# Mutating a nanobody against a DUF4253 domain-containing protein

The target was a DUF4253 domain-containing protein: MSIEDLYDFECVPLNNEIDIDVLFEKMIEDGKEKEYTPIIVIDEKVGLLRKNIDMITKEYGSLENYREYCLTKYNEIDVNQFFDFRKSEISELLKELIDLEDDFYDYKHFRPIMNIDIFHEYNKVYIAKIPTIKPYEVFAYIPIGGFNDCPRDEEHIAIAKYWYEKHGIFPIAIGCDTVQYSVKNLTKDGKKFDDLCIELVFYCEDIIIQGYETLKALKDVLKRSTIVLFWWD

The starting binder was a 117-residue nanobody: QVQLQESGGGLVQAGGSLRLSCAASGSISSIKRAGWYRQAPGKQRELVAVINRMGTNYADSVKGRFTISRDNAKNTVYLQMDSLRPEDTAVYYCNAIIRVGRLTEYWGQGTQVTVSS

Backbone model:
Amino acid sequence: MSIEDLYDFECVPLNNEIDIDVLFEKMIEDGKEKEYTPIIVIDEKVGLLRKNIDMITKEYGSLENYREYCLTKYNEIDVNQFFDFRKSEISELLKELIDLEDDFYDYKHFRPIMNIDIFHEYNKVYIAKIPTIKPYEVFAYIPIGGFNDCPRDEEHIAIAKYWYEKHGIFPIAIGCDTVQYSVKNLTKDGKKFDDLCIELVFYCEDIIIQGYETLKALKDVLKRSTIVLFWWD
Amino acid sequence: QVQLQESGGGLVQAGGSLRLSCAASGSISSIKRAGWYRQAPGKQRELVAVINRMGTNYADSVKGRFTISRDNAKNTVYLQMDSLRPEDTAVYYCNAIIRVGRLTEYWGQGTQVTVSS
């Protein structure tokens, strides 16, 4: 059974013929009037989102119970403490890569991210209509957190709220180990931008270690992109 | 316990080739990032090549002559070194980032490469 059959909110299935970016923008406007937040859900063949839902249902009794837990608990998360803890645990390599000004790494090969990434044509992809006008609450409805370095779902909500209020950025796609944020509204210079880029690394070290290599490269790509992609595997 | 074992070093004439291997063992997931560093006598350690999810990068001094690659099934990283020069003489170290809970850095013990004129 497809994962959307487990949710109590409407999902719009997608295929390769649909321009997902165009449809998503239309649904953002529609959601303002009809009071929902669209979020793309990427259901990979291995079924990890389904497995996570099964674990949550066993522990909390239902997705609705877990949702209420997350929507209550995120208010108790101190986002600055989260980032401070992550900073205290980074490896020596990551410390070096954050501060590196060396031109060793060829930034020219990193293309901007302008379109939503669904990764593979065989993934099941749909847009969920989340019944909230608060974009950061989507993580209570599409739970993915708590594996590897991936934040817990209540931490995802708290961080997303903090970034939404400070920078106007918000989640747009959720997969089993991935999150994509819109950064269209982001002011891409100055101290606030520099601080955000550090926060992105502490949120997800993999974007440096497995991805852009240096903070300098991440900043360059982000300046040229409308989307930032995170992954924790 | 995760361990990295380098092999393939040795003595070679200028213009020759060597292939270095770095095998990761232990209870491991896939290698998330790997690199080769080198240190010549009297010089600082320098990054030579790196491979991760998004691709490869090389020091300017080795571009076109060295190729980093990996075999995920064997948890092994390679450095193919062609058109070797005396200035490539160094101890070569393998570096790998592997997820053991959190992303964790591991180093090999090094393998000597000597290029004679």

The site comprised helical stretches of the target around L93 and I209, flanked by loops carrying F104, Y105, E213 and D233. Residues are numbered sequentially along each chain, without an antibody numbering scheme, and all mutations were in the binder. Nothing was measured: the structures are computed, and every effect on binding is at best a plausible prediction.

## Round 1

Together, R33L, T56E and I97N improved predicted binding and gave the new working design. In CDR1, R33 had touched target L93 and I209, hydrogen-bonded to Y105 and formed a salt bridge with E213. Leucine gave up the polar bonds but added target L97, plausibly suiting this hydrophobic patch. In CDR3, N97 exchanged packing for a hydrogen bond to target S91, while E56 in CDR2 made only faint contact. Framework residues Y37 and L47 also reached target L93. No single mutation could be credited.

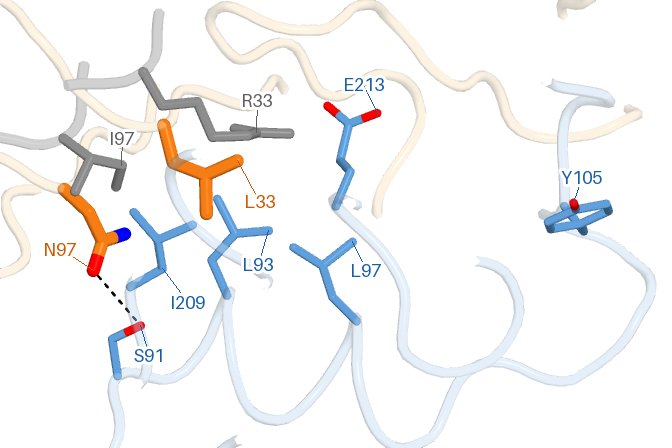
R33L and I97N near target S91, L93, L97 and I209, with old side chains gray, new ones orange and target residues blue. Throughout, dashed lines are the polar contacts of just the one model drawn; the description keeps to bonds found in a majority of the models.

## Round 2

The predicted effect of K32L with L103V was positive, and both were kept. In CDR1, K32 had rested against target Q210, and leucine added I209. In CDR3, V103 lost a backbone hydrogen bond to target D149 and only grazed I209. The extra hydrophobic contact at position 32 may have outweighed these losses.

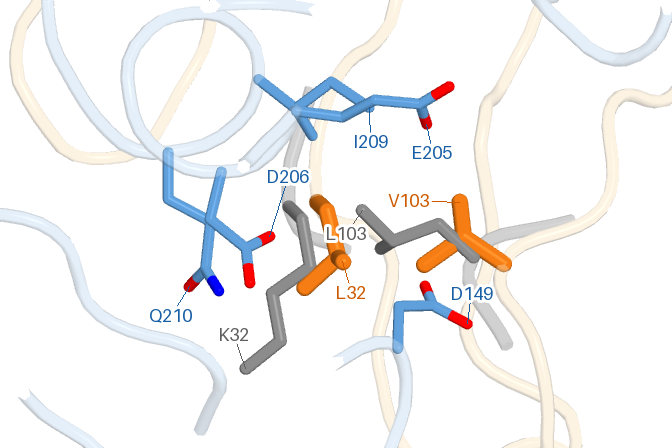
K32L and L103V beside target D149, I209 and Q210.

## Round 3

V50N sharply reduced predicted binding and was discarded. This CDR2 valine had nestled against target L93, L97, F104 and E213, whereas the variant could not be placed reliably. Burying a polar amide among mostly hydrophobic side chains was probably costly.

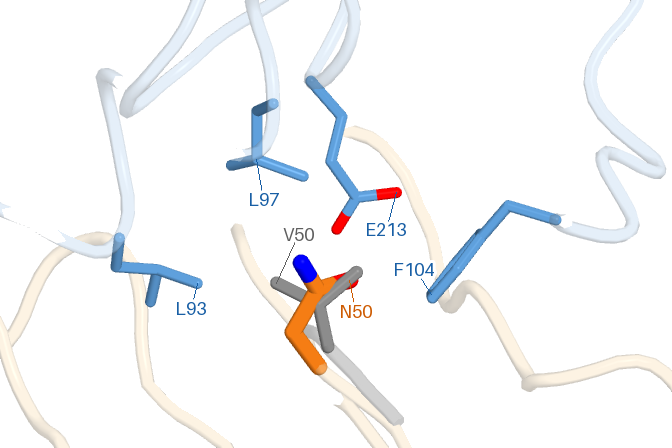
V50N laid onto the earlier design's pose, among target L93, L97, F104 and E213.

## Round 4

Pairing L33R with E105K had a strongly negative predicted effect, and neither was retained. No dependable complex emerged. Binder L33 had covered target L93, L97 and I209, while E105 in CDR3 had hydrogen-bonded to the backbone of target E92 and L93. Either substitution could have been responsible.

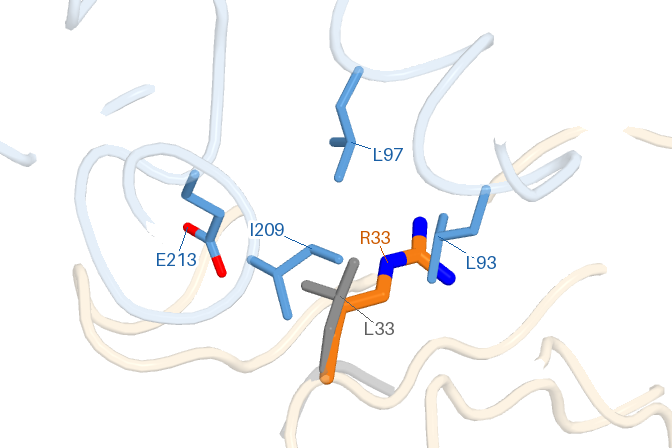
L33R laid onto the earlier design's pose, near target L93, L97, I209 and E213.

## Round 5

Predicted binding fell steeply with L32M and N95S, so the working design stood. Methionine preserved the contacts with target I209 and Q210. In CDR3, the shorter S95 scarcely reached target L93, against which asparagine had packed, and binder W107 lost its hydrogen bond to target E92. These modest changes did not fully explain so large a drop.

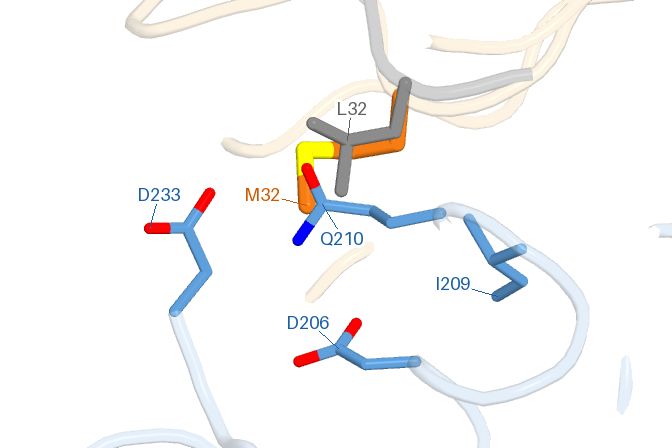
L32M beside target I209 and Q210.

## Round 6

N57I, N97T and E105Y together greatly reduced predicted binding and were dropped. In CDR2, N57 had lain against target F104 and hydrogen-bonded to E213 and the Y107 backbone; isoleucine, lacking a polar side chain, made only glancing contacts. T97 traded the bond to target S91 for packing on I209. Binder Y105 touched target S91 but lost the glutamate's bonds to the backbone. The combined loss of hydrogen bonds was a likely cause.

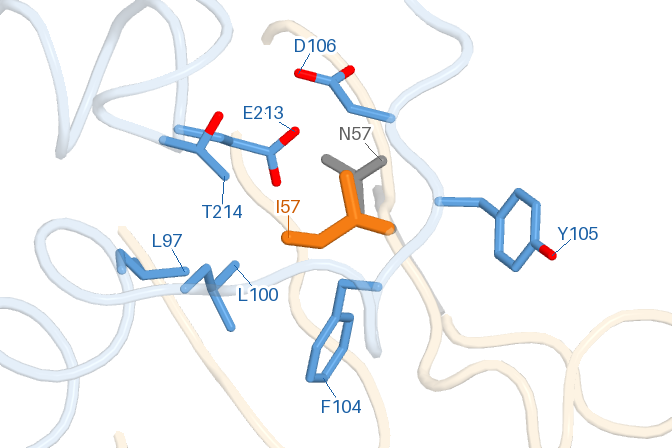
N57I near target F104, Y105 and E213.

## Round 7

For L32Y, M54F and V103Y, the predicted effect was negative, and the set was not adopted. Y32 kept target Q210 but lost I209. In CDR2, F54 made a backbone hydrogen bond to target K108 but gave up methionine's packing on F110 and G211. Y103 gained contacts with target D206 and I209, yet binder N52 lost its bonds to the backbone of target I209 and G211. The bulky rings may have displaced CDR2.

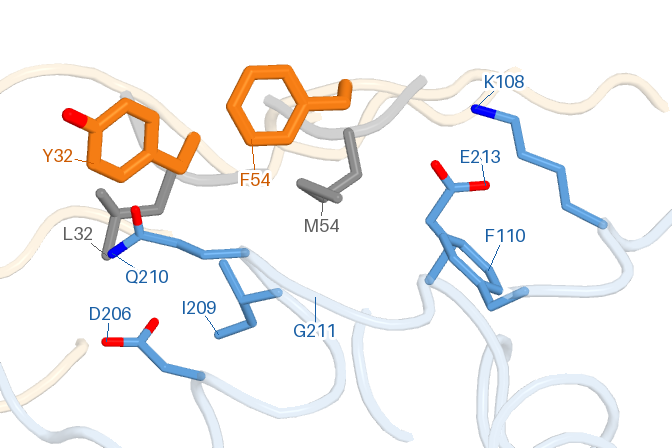
M54F and L32Y near target F110, I209, Q210 and G211.

## Round 8

G55A improved predicted binding and entered the working design. The CDR2 glycine had only brushed target K108 and E213, whereas alanine's methyl group packed against E213. It may have filled a small gap or stiffened the loop. Binder R99 also switched its salt bridge from target D206 to D233.

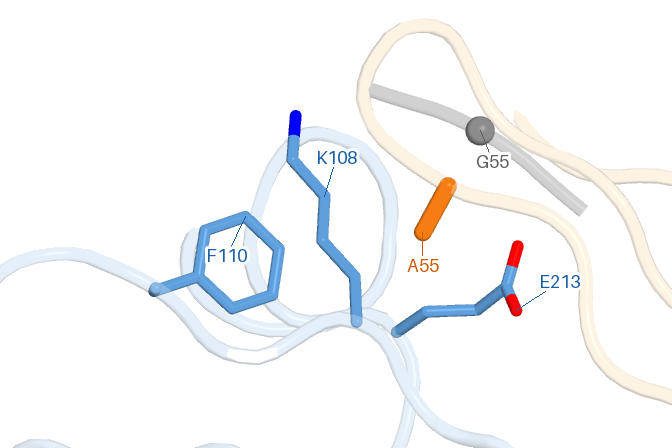
G55A beside target K108, F110 and E213.

## Round 9

With E56D and Y58R in CDR2, predicted binding was much reduced, and both were rejected. D56 lost the glutamate's faint contacts. R58 formed a salt bridge with target E213, where tyrosine had only skimmed F104 and Y105. However, binder V50 lost contact with target E213, and N52 lost its bonds to the backbone of target I208 and I209. The new charge pair apparently did not compensate for this rearrangement.

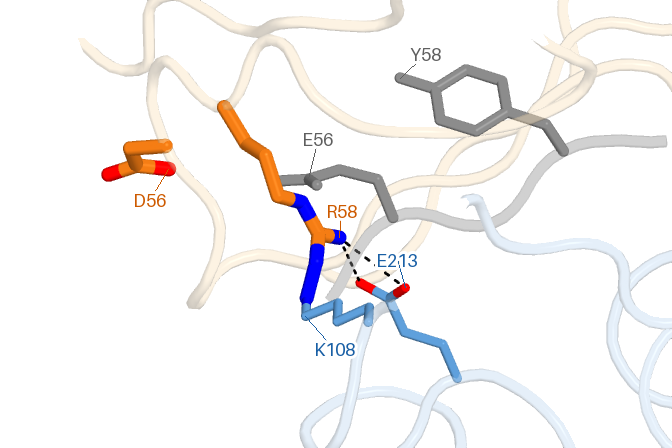
Y58R and E56D near target K108 and E213, with the old binder laid onto the new pose.

## Round 10

L33Y with N95P had a large negative predicted effect and was set aside. Both original residues had touched target L93, and the variant had no credible docked position. Tyrosine may have crowded the patch, or proline may have distorted the base of CDR3.

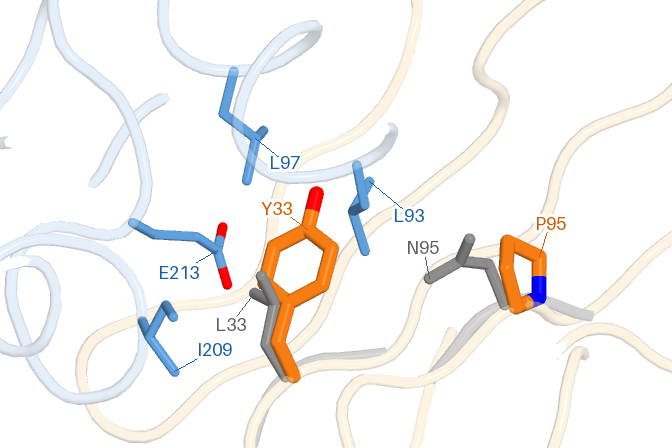
L33Y and N95P laid onto the earlier design's pose, near target L93, L97 and I209.

## Round 11

E105K alone reduced predicted binding drastically, leaving the working design as it was. The glutamate had sat close to the like charge of target E92, so lysine might have seemed complementary, yet no reliable complex was found. The bonds to the backbone of target E92 and L93 probably mattered more: a carboxylate can accept hydrogen bonds from backbone amides, and lysine's amino group cannot. This mutation could also have accounted for round 4.

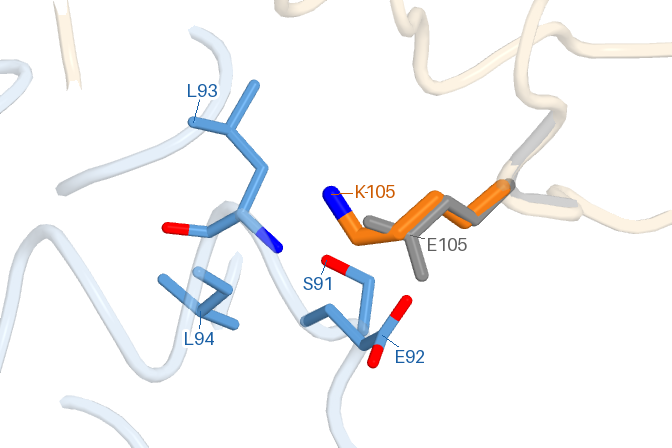
E105K laid onto the earlier design's pose, beside target S91, E92 and L93.

## Round 12

The predicted effect of L33E and N95K was heavily negative, and neither was carried forward. Both put charges where neutral side chains had met target L93, and the binding mode became uncertain. The cost of shielding those charges from water was a plausible reason.

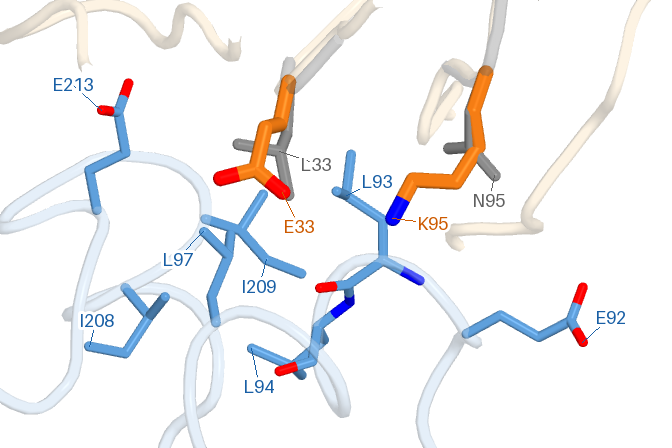
L33E and N95K laid onto the earlier design's pose, near target L93, L97 and I209.

## Round 13

Combining G35K and R53L severely reduced predicted binding, so the pair was discarded. G35 in CDR1 had just touched target L93, and R53 in CDR2 had leaned on target Q210. Lysine may not have fitted in glycine's space, but without a trustworthy structure the cause remained open.

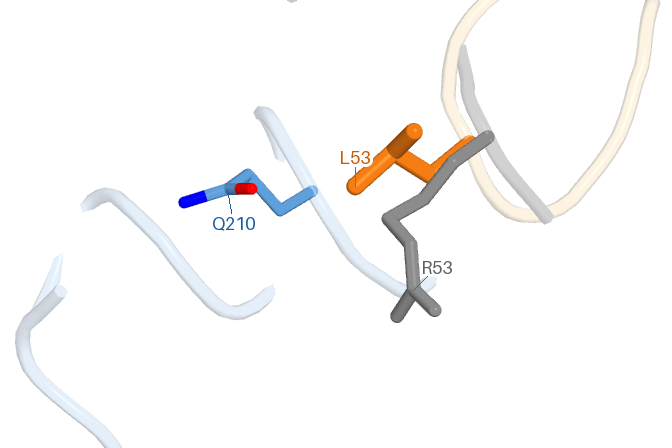
R53L laid onto the earlier design's pose, beside target Q210.

## Round 14

A55H and E105H were strongly negative in their predicted effect and were not kept. The variant found no convincing position on the target. Histidine was much bulkier than the alanine against target E213, and at binder position 105 it again removed the carboxylate beside the backbone of target E92 and L93.

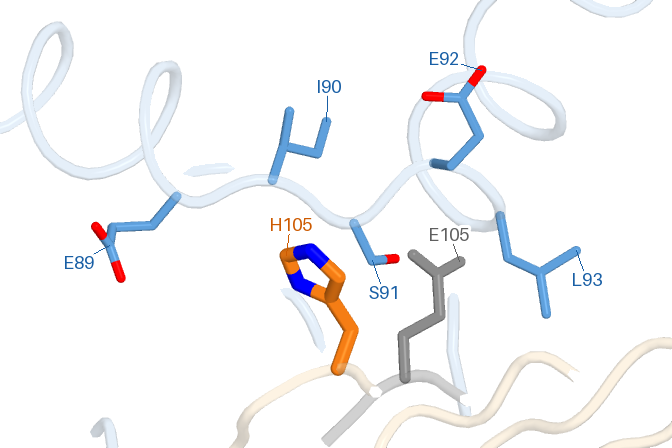
E105H near target S91, E92 and L93.

## Round 15

Predicted binding dropped substantially with L33V, A55S and Y58R, and the working design was retained. The shorter V33 held target L93 and I209 but no longer reached L97. S55 replaced packing on target E213 with a hydrogen bond, and R58 formed a salt bridge to the same residue. As in round 9, binder V50 lost target E213 and N52 lost its bond to target I208, suggesting that R58 unsettled CDR2, although it was never tested alone.

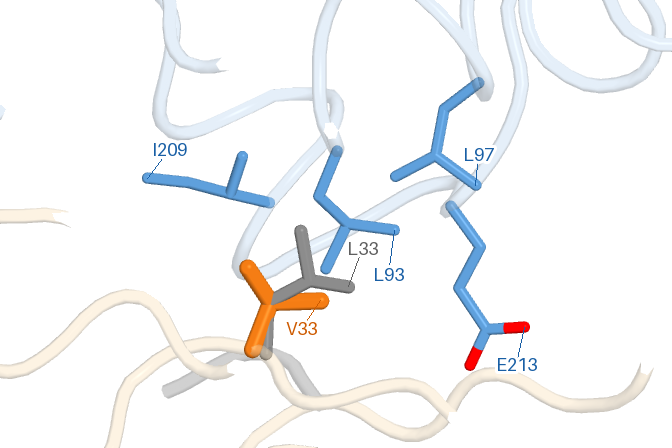
L33V among target L93, L97, I209 and E213.

## The final design and what the target favored

The best design, from round 8, carried K32L, R33L, G55A, T56E, I97N and L103V: QVQLQESGGGLVQAGGSLRLSCAASGSISSILLAGWYRQAPGKQRELVAVINRMAENYADSVKGRFTISRDNAKNTVYLQMDSLRPEDTAVYYCNANIRVGRVTEYWGQGTQVTVSS

Its predicted binding was greatly improved over the start, and its interface was modelled with confidence.

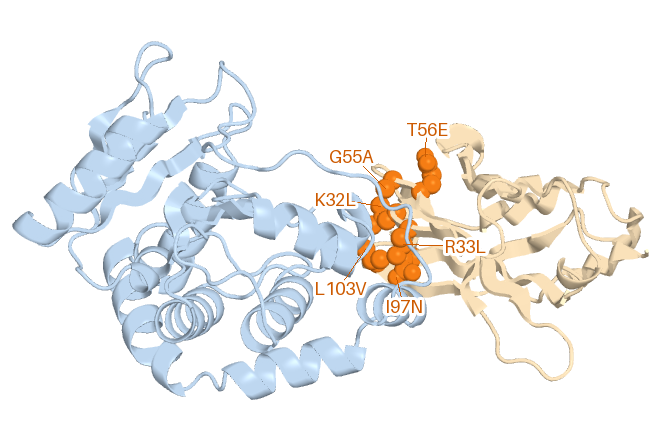
The final complex, with the target pale blue, the binder pale orange and side chains that differ from the start as orange spheres.

The predictions favored aliphatic side chains over target L93, L97 and I209, supplied by binder L32, L33 and V50. Around this patch they favored hydrogen bonds: binder N52 to the target backbone at I208, I209 and G211, N57 to target Y107 and E213, N97 to target S91, and E105 to the backbone of target E92 and L93. A small alanine at binder position 55 suited target E213, while binder R45, K63 and R99 paired with target E92, D106 and D233.

Single mutations gave the clearest guidance: keep position 50 nonpolar, prefer alanine to glycine at 55, and avoid reversing the charge at 105. More tentatively, the predictions disfavored charged or bulky residues against the hydrophobic patch, replacement of N95, and new salt bridges to target E213 that came at the expense of existing packing and backbone bonds.